User: Which surface does this minibinder cover on its target, a SnoaL-like domain-containing protein?

Target: MTDIHAQDLAARYIALWIEPDVESRRRAIQELWVEGGTHILQPPQEIREIAAGLGFDSTTLQAHGHDELDVRVTRSYERFVAPGQFTFRARGNAVRLHDIVKFDWEMVPVGGGEAVGSGLEVLVLDENGRITADYMFPGI

Starting binder: SEAEDEKRVKEVGDWVMYILVFNINPDLKEIISALKKFLKDNSDYSEKNKQTVRDLIKTAQDALAAQ

Structure prediction before any mutation:
């Protein structure tokens, strides 16, 4: 059921988002994504509904290339992990189908307890196993 | 009710946070305009809730000024 290469990729991917060292994050981004790689995020449904009610039809948030990926990851780290109350982990359910790897992740309290957030990650890979496109579906 | 209003304001705040964190190049003028309209349309919210919306507007204005 699970693919050991896929599980290694999911673990390395999540490790980026919880990495406190700026230079280590940049290196991980360069190792994980192709140069023009993307990260495309769909906000949770209730957030999308609020946006629509305020007149916004944007349902995706995009980062293109290593510089923008670094901005995206750094802002997420500073907002969700750096305060020290929460971290992220993969659920251990990564699978690969052709050039796609998908897995679930969780935002969890550092001290333990139930996940306070979760999502689905879908990674599209090139022939060398590097990410060309990353689709993030945060959920409840 | 106050609880319903507070939930709605929190959700709007969550949306602003998503934009500020994850949108690489947000249209902050349009966001500020929408928040000002939201505040005007909900003038019957408690002063606490209205102040939260004003704080969101200030946050977006500060982000715009930093661009």
């Amino acid at each position: 059921m699970t693919d050991i290469h896929a599980q290694d990729l999911a673990a390395r991917y999540i490790a980026l988002w919880i990495e406190p060292d700026v230079e280590s994050r940049r290196r991980a981004i360069q190792e994980l994504w192709v140069e023009g790689g993307t990260h495309i995020l769909q906000p949770p449904q209730e957030i999308r509904e609020i946006a629509a009610g305020l007149g916004f039809d944007s349902t995706t948030l995009q980062a293109h290339g290593h510089d923008e990926l670094d901005v995206r990851v750094t802002r997420s780290y500073e907002r969700f992990v750096a305060p020290g109350q929460f971290t992220f982990r993969a659920r251990g359910n990564a699978v690969r189908l052709h050039d796609i790897v998908k897995f679930d992740w969780e935002m969890v309290p550092v001290g333990g307890g139930e996940a306070v957030g979760s999502g689905l990650e879908v990674l599209v890979l090139d022939e060398n196993g590097r990410i060309t496109a990353d689709y993030m579906f945060p959920g409840i | 009710s106050e609880a319903e209003d507070e939930k709605r304001v929190k959700e709007v705040g969550d949306w602003v946070m998503y934009i500020l964190v994850f949108n690489i190049n947000p249209d902050l003028k349009e966001i500020i305009s929408a928040l000002k309209k939201f505040l005007k349309d909900n003038s019957d919210y408690s002063e606490k809730n209205k102040q939260t919306v004003r704080d969101l507007i200030k946050t977006a204005q500060d982000a715009l000024a930093a661009q």

Model: It covers a largely hydrophobic patch that includes the target's Leu41, Ile47, Ile50, Leu54, Phe56 and Leu61, bordered by Glu68, Arg72, Arg75 and Arg79. The binder meets it with its first two helices and the loop between them. All structures and outcomes here are computed predictions, unverified by measurement. Each step is compared with the template, the best design so far.

User: I'm worried F22L with I24E might wreck binding. Should I be?

Model: Yes, binding is predicted to worsen greatly. Binder Phe22, ending helix 1, nestles among target Leu41, Leu61 and Phe80, while the loop's Ile24 touches target Ala63, Glu68 and Val71. The variant has no reliable placement. Leucine may underfill the site, and glutamate may repel Glu68.

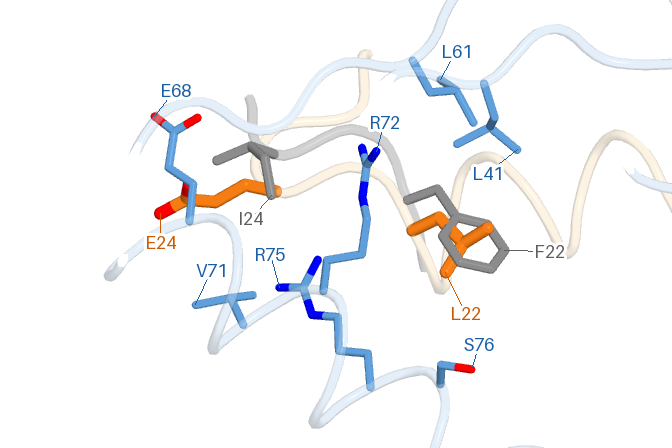
F22L and I24E near target Leu41, Leu61 and Glu68, with old side chains gray, new ones orange and target residues blue. The close-ups each come from a single predicted structure, whose polar contacts are dashed; the description keeps to bonds found in a majority of the models.

User: What would you expect I24W with I31W to do to binding?

Model: Probably weaken it severely. Binder Ile24 lies against target Val71, and Ile31, in the binder's helix 2, against target Phe56. No convincing complex forms with the tryptophans, perhaps because one or both are too bulky.

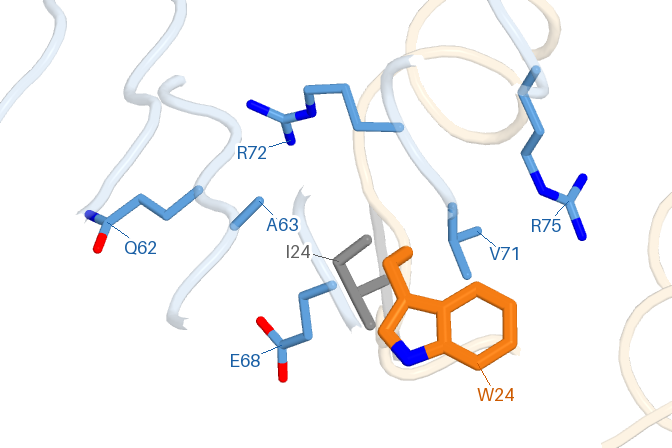
I24W beside target Ala63, Glu68 and Val71.

User: Would Y18E with L20A be worth keeping?

Model: No, predicted binding declines steeply, and the binder's position becomes uncertain. In helix 1, binder Tyr18 covers target Leu41, Pro43, Pro44 and Ile47, a nonpolar surface that likely suits a charge poorly. Binder Leu20 hydrogen-bonds to target Arg75 through its backbone, which alanine could in principle also do.

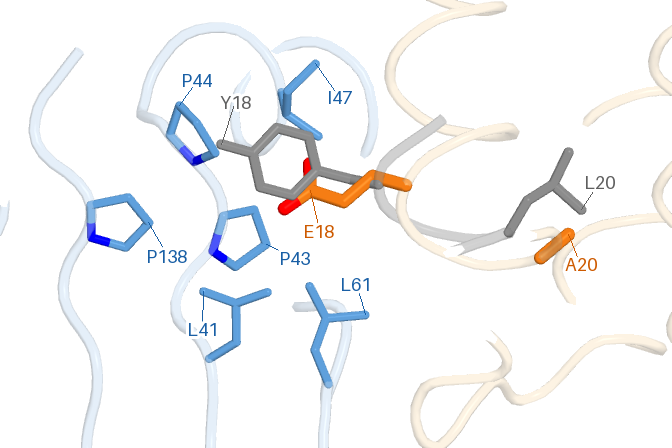
Y18E and L20A with target Leu41, Pro43, Pro44 and Ile47.

User: Should I worry about V21K with I31V?

Model: Yes, binding is predicted to worsen. Binder Val21, in helix 1, rests against target Arg75 and Arg79. Lysine makes a backbone hydrogen bond to Arg75 but brings positive charge close to Arg79, which probably repels it. The shorter binder Val31 only grazes target Phe56, so either change could contribute.

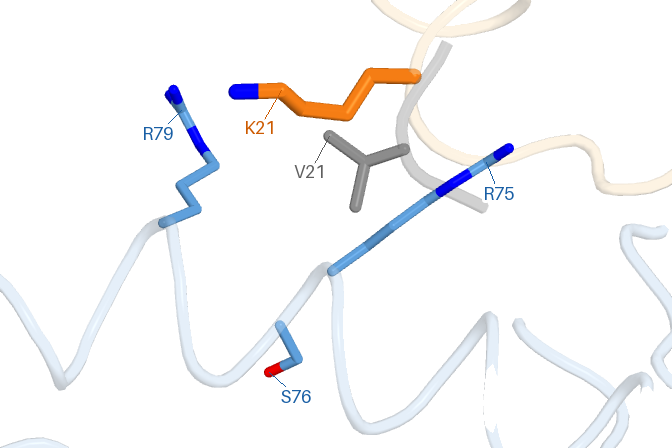
V21K beside target Arg75, Ser76 and Arg79.

User: What should Y18A with L20F do to binding, if anything?

Model: Probably weaken it greatly. No dependable bound structure emerges. Alanine removes the binder ring that covers target Leu41 and Pro43, plausibly leaving a gap, though the larger side chain at binder position 20 may also interfere.

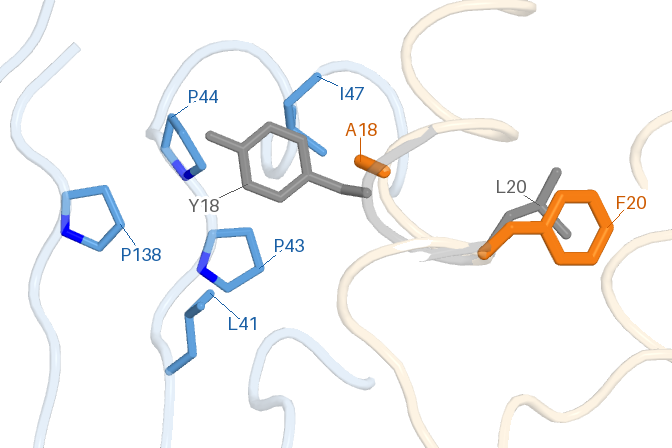
Y18A and L20F with target Leu41, Pro43 and Ile47.

User: If W15I and V21W were adopted, would they be worth keeping?

Model: No, modelled binding falls sharply, with no trustworthy arrangement of the pair. Binder Trp15 reaches from helix 1 across target Ile47, Ala51, Leu54 and Phe56. Isoleucine probably cannot span that surface, and tryptophan replacing binder Val21 may crowd target Arg75 and Arg79.

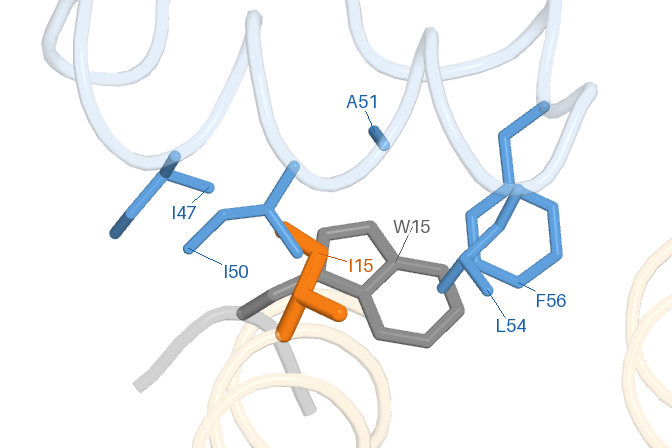
W15I among target Ile47, Ala51, Leu54 and Phe56.

User: I'm worried A34D might hurt binding. Should I be?

Model: Yes, binding is expected to weaken. Binder Ala34, in helix 2, touches target Phe56. Aspartate keeps that contact, but setting a carboxylate against a nonpolar ring likely costs it favorable interactions with water. Binder Trp15 also loses target Ile47 and Leu54.

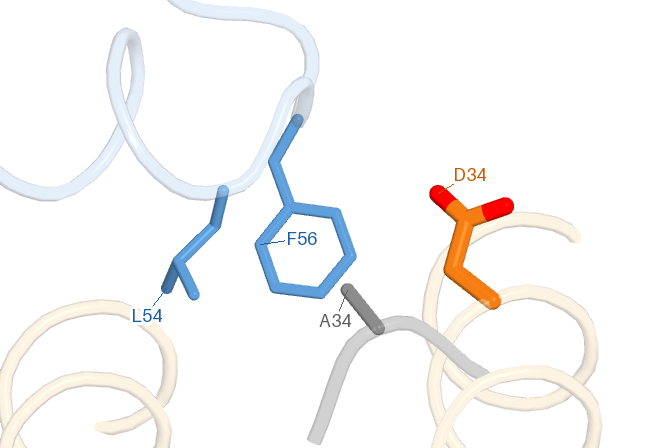
A34D beside target Leu54 and Phe56.

User: What would you expect from E11D?

Model: Probably stronger binding, so this variant replaces the starting design as the template. Binder Glu11, in helix 1, touches target Ile50, whereas aspartate touches both Ile47 and Ile50. The charge is unchanged, which suggests that the shorter side chain fits better against this target helix.

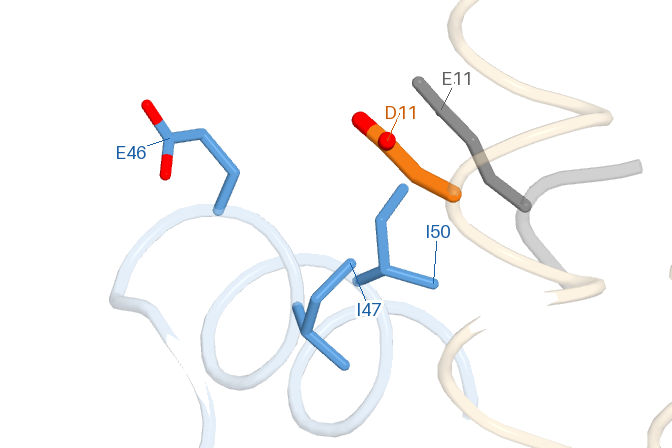
E11D beside target Glu46, Ile47 and Ile50.

User: Would E6S with E30F be worth adopting?

Model: Yes, predicted binding improves, and both join the template. In helix 2, binder Glu30 touches target Phe56, while phenylalanine lies over Gly55 as well. Binder Trp15 also trades target Leu54 for Pro43, Thr59 and Leu61. Binder position 6 has no lasting target contact either way, so replacing the acid beside Phe56 is the likelier cause, though it is not tested alone.

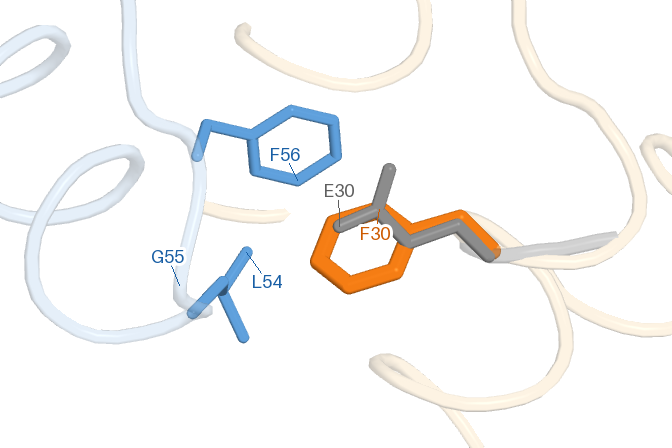
E30F beside target Leu54, Gly55 and Phe56.

User: Is there reason to fear D11Q with M17R?

Model: Yes, binding is predicted to be far worse. Binder Gln11 keeps target Ile50 but lets go of Ile47. Further along helix 1, binder Met17 leans on target Phe80, whereas arginine finds no stable partner. Both losses of nonpolar contact may matter.

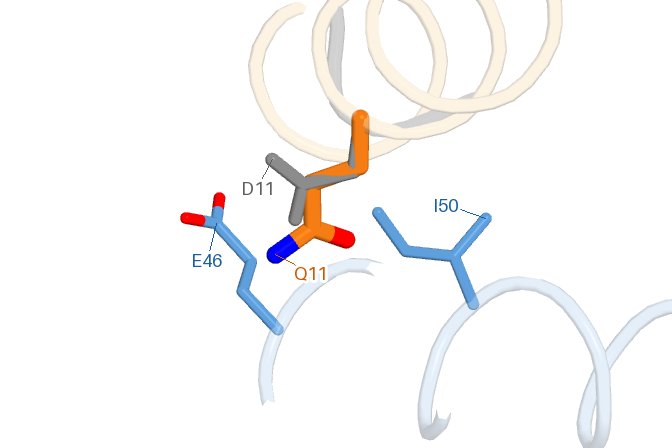
D11Q near target Glu46 and Ile50, with the old binder overlaid on the new pose.

User: How would I24H with F30M affect binding?

Model: They would probably weaken it. Binder His24 still meets target Glu68 and Val71 but lacks isoleucine's contact with Ala63 and backbone hydrogen bond to Arg75. Binder Met30 keeps target Phe56 and loses Gly55. The flat, polar histidine may fit less snugly, but the two effects cannot be separated.

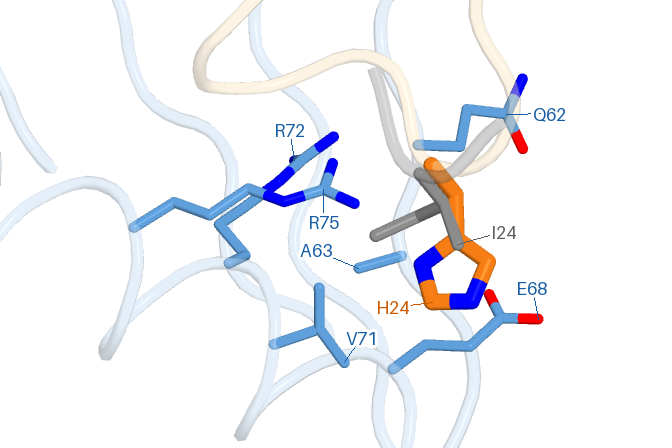
I24H beside target Ala63, Glu68, Val71 and Arg75.

User: Are M17W and I19Y worth keeping for binding purposes?

Model: Not especially; predicted binding barely changes, and the template stays. Binder position 17 swaps target Phe80 for Arg79, while position 19, also in helix 1, touches target Phe56 with either side chain. Both sites seem to have room for a ring without profiting from it.

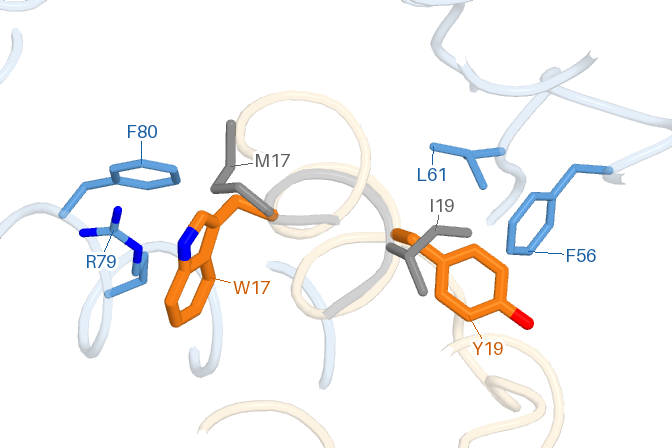
M17W and I19Y with target Phe56, Arg79 and Phe80.

User: Might D14E with F30K wreck binding?

Model: No, predicted binding is about level, so neither is carried forward. Either acid at binder position 14, in helix 1, touches target Ile47. Binder Lys30 stays against target Phe56 and hydrogen-bonds to the backbone of Gly55. Its long hydrocarbon stem and that bond may stand in for the ring.

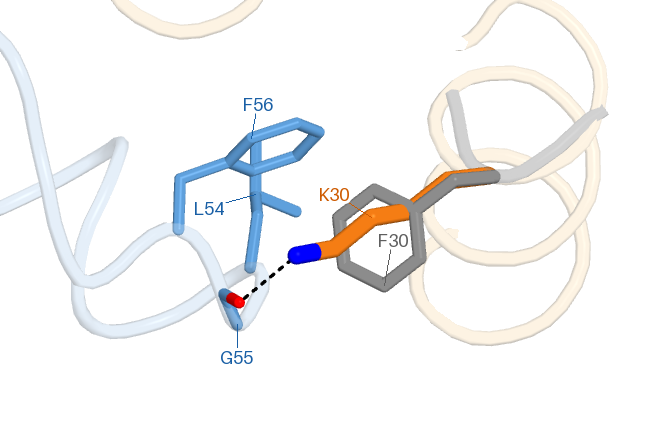
F30K beside target Leu54, Gly55 and Phe56.

User: What would D11F with A34W do to binding strength?

Model: Probably reduce it greatly. Binder Phe11 adds target Glu46 to Ile47 and Ile50. Binder Trp34 meets target Leu54 and Phe56 and hydrogen-bonds to the Leu54 backbone, where alanine only brushes Leu54. However, binder Val12 loses target Ile50, and binder Trp15 and Tyr18 lose target Leu61, so the added bulk may push central residues out of place.

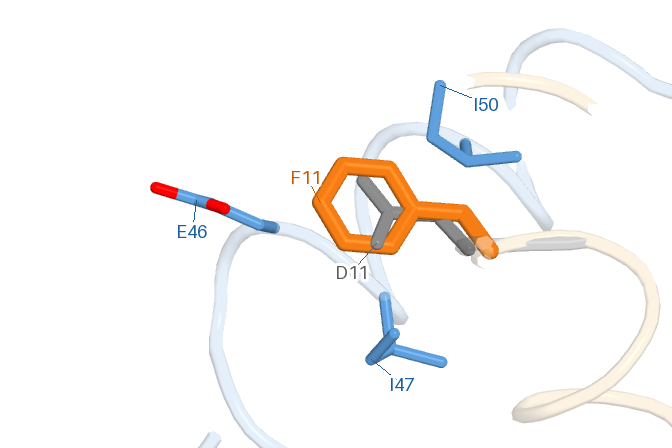
D11F beside target Glu46, Ile47 and Ile50.

User: If N23T were adopted, would it help?

Model: Not especially; computed binding hardly moves, and the template keeps Asn23. Threonine at this binder loop position gives up target Leu61 but preserves the backbone hydrogen bond to target Arg75, suggesting that the backbone matters more here than the side chain.

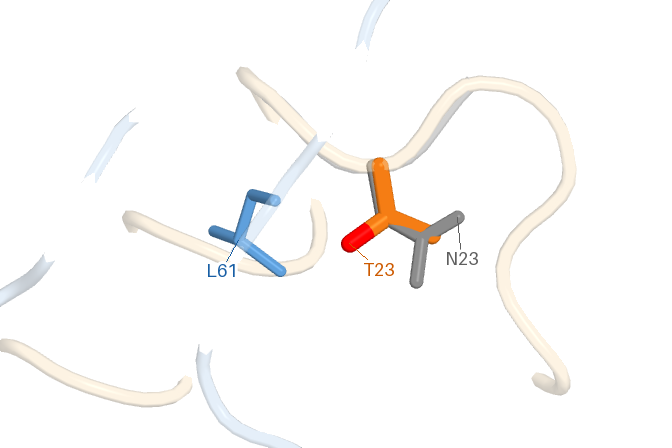
N23T beside target Leu61.

User: Should V21T with S33D worry me?

Model: Yes, binding is predicted to worsen greatly. Binder Val21 touches target Arg75, Ser76 and Arg79, while threonine, similar in size but polar, retains only Arg79. Helix 1 also loses contacts with target Ile47 and Ile50. Binder position 33, in helix 2, has no consistent target contact before or after, though an indirect effect is possible.

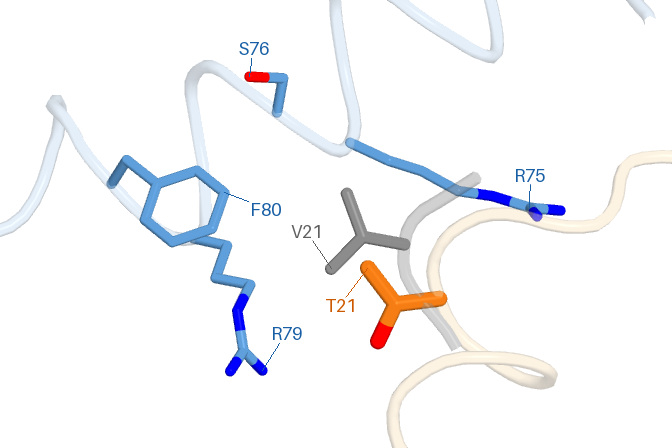
V21T beside target Arg75, Ser76 and Arg79.

User: What do you expect D11L with I31L to do?

Model: Probably strengthen binding, so both enter the template. Binder Leu11 touches target Glu46 and Ile50, where aspartate touches Ile47 and Ile50. Leucine may suit Ile50 while removing a negative charge near Glu46. Binder Leu31 keeps isoleucine's contact with target Phe56 and may share the credit. Elsewhere, binder Val21 gains target Phe80, and binder Phe22 exchanges target Ser76 and Phe80 for Met136.

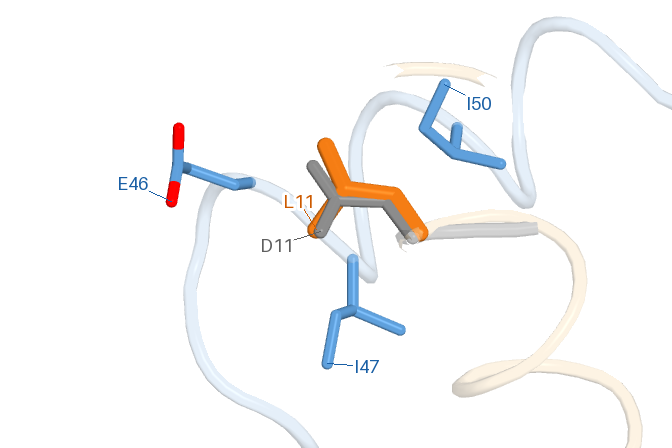
D11L beside target Glu46, Ile47 and Ile50.

User: Would Y18F be worth keeping?

Model: Not especially; predicted binding is much the same, so binder Tyr18 stays. Both rings touch target Leu41, Pro43, Ile47, Leu61 and Pro138, which implies that the hydroxyl adds little.

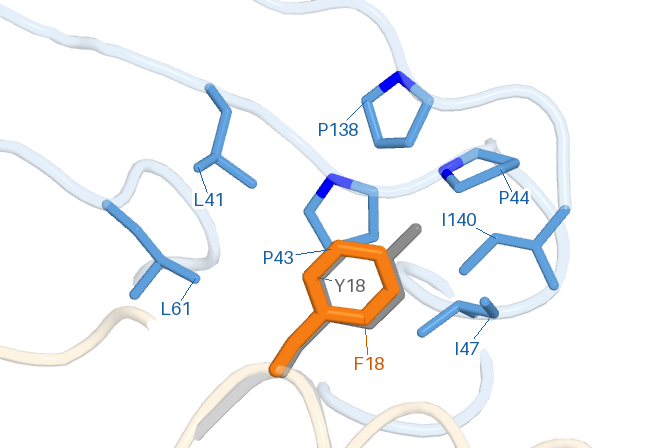
Y18F among target Leu41, Pro43, Ile47, Leu61 and Pro138.

User: Which design ranks best overall?

Model: The one carrying E6S, E11L, E30F and I31L relative to the start. It is predicted to bind far better than the starting design, and its interface is modelled with confidence.

Best binder: SEAEDSKRVKLVGDWVMYILVFNINPDLKFLISALKKFLKDNSDYSEKNKQTVRDLIKTAQDALAAQ

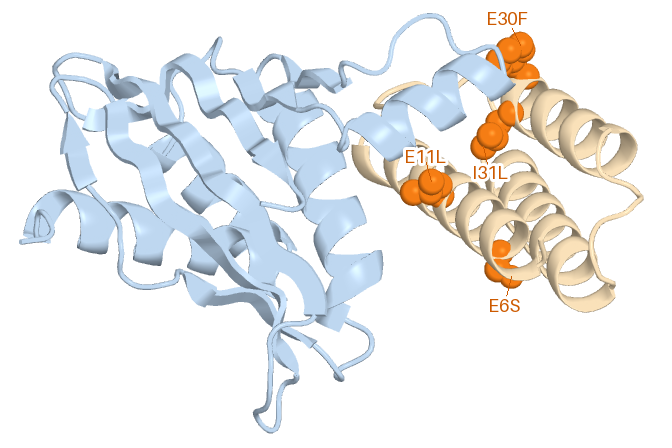
The whole final complex, with the target pale blue, the binder pale orange and side chains that differ from the start as orange spheres.

User: So what does this target want from a binder?

Model: The predictions favor an aromatic core on binder helix 1: Trp15 against target Ile47 and Phe56, tyrosine or phenylalanine at 18 over target Leu41 and Pro43, and Phe22 by target Leu61. They favor compact nonpolar side chains at binder Val21 and Ile24, with the backbone of binder positions 22 to 24 hydrogen-bonding to target Arg72 and Arg75.

Around that core, the best design sets binder Leu11 against target Ile50 and binder Lys7 in a salt bridge with target Glu46. Its helix 2 covers target Phe56 with Leu31 and Phe30, where lysine also appears acceptable, and meets target Leu54 with the small Ala34 and with Phe38.

The predictions argue against shrinking the core rings, putting polar or bulky groups at binder positions 21 and 24, and placing an acid or a large ring at 34. Most of these warnings come from paired changes, so each position's share remains an inference.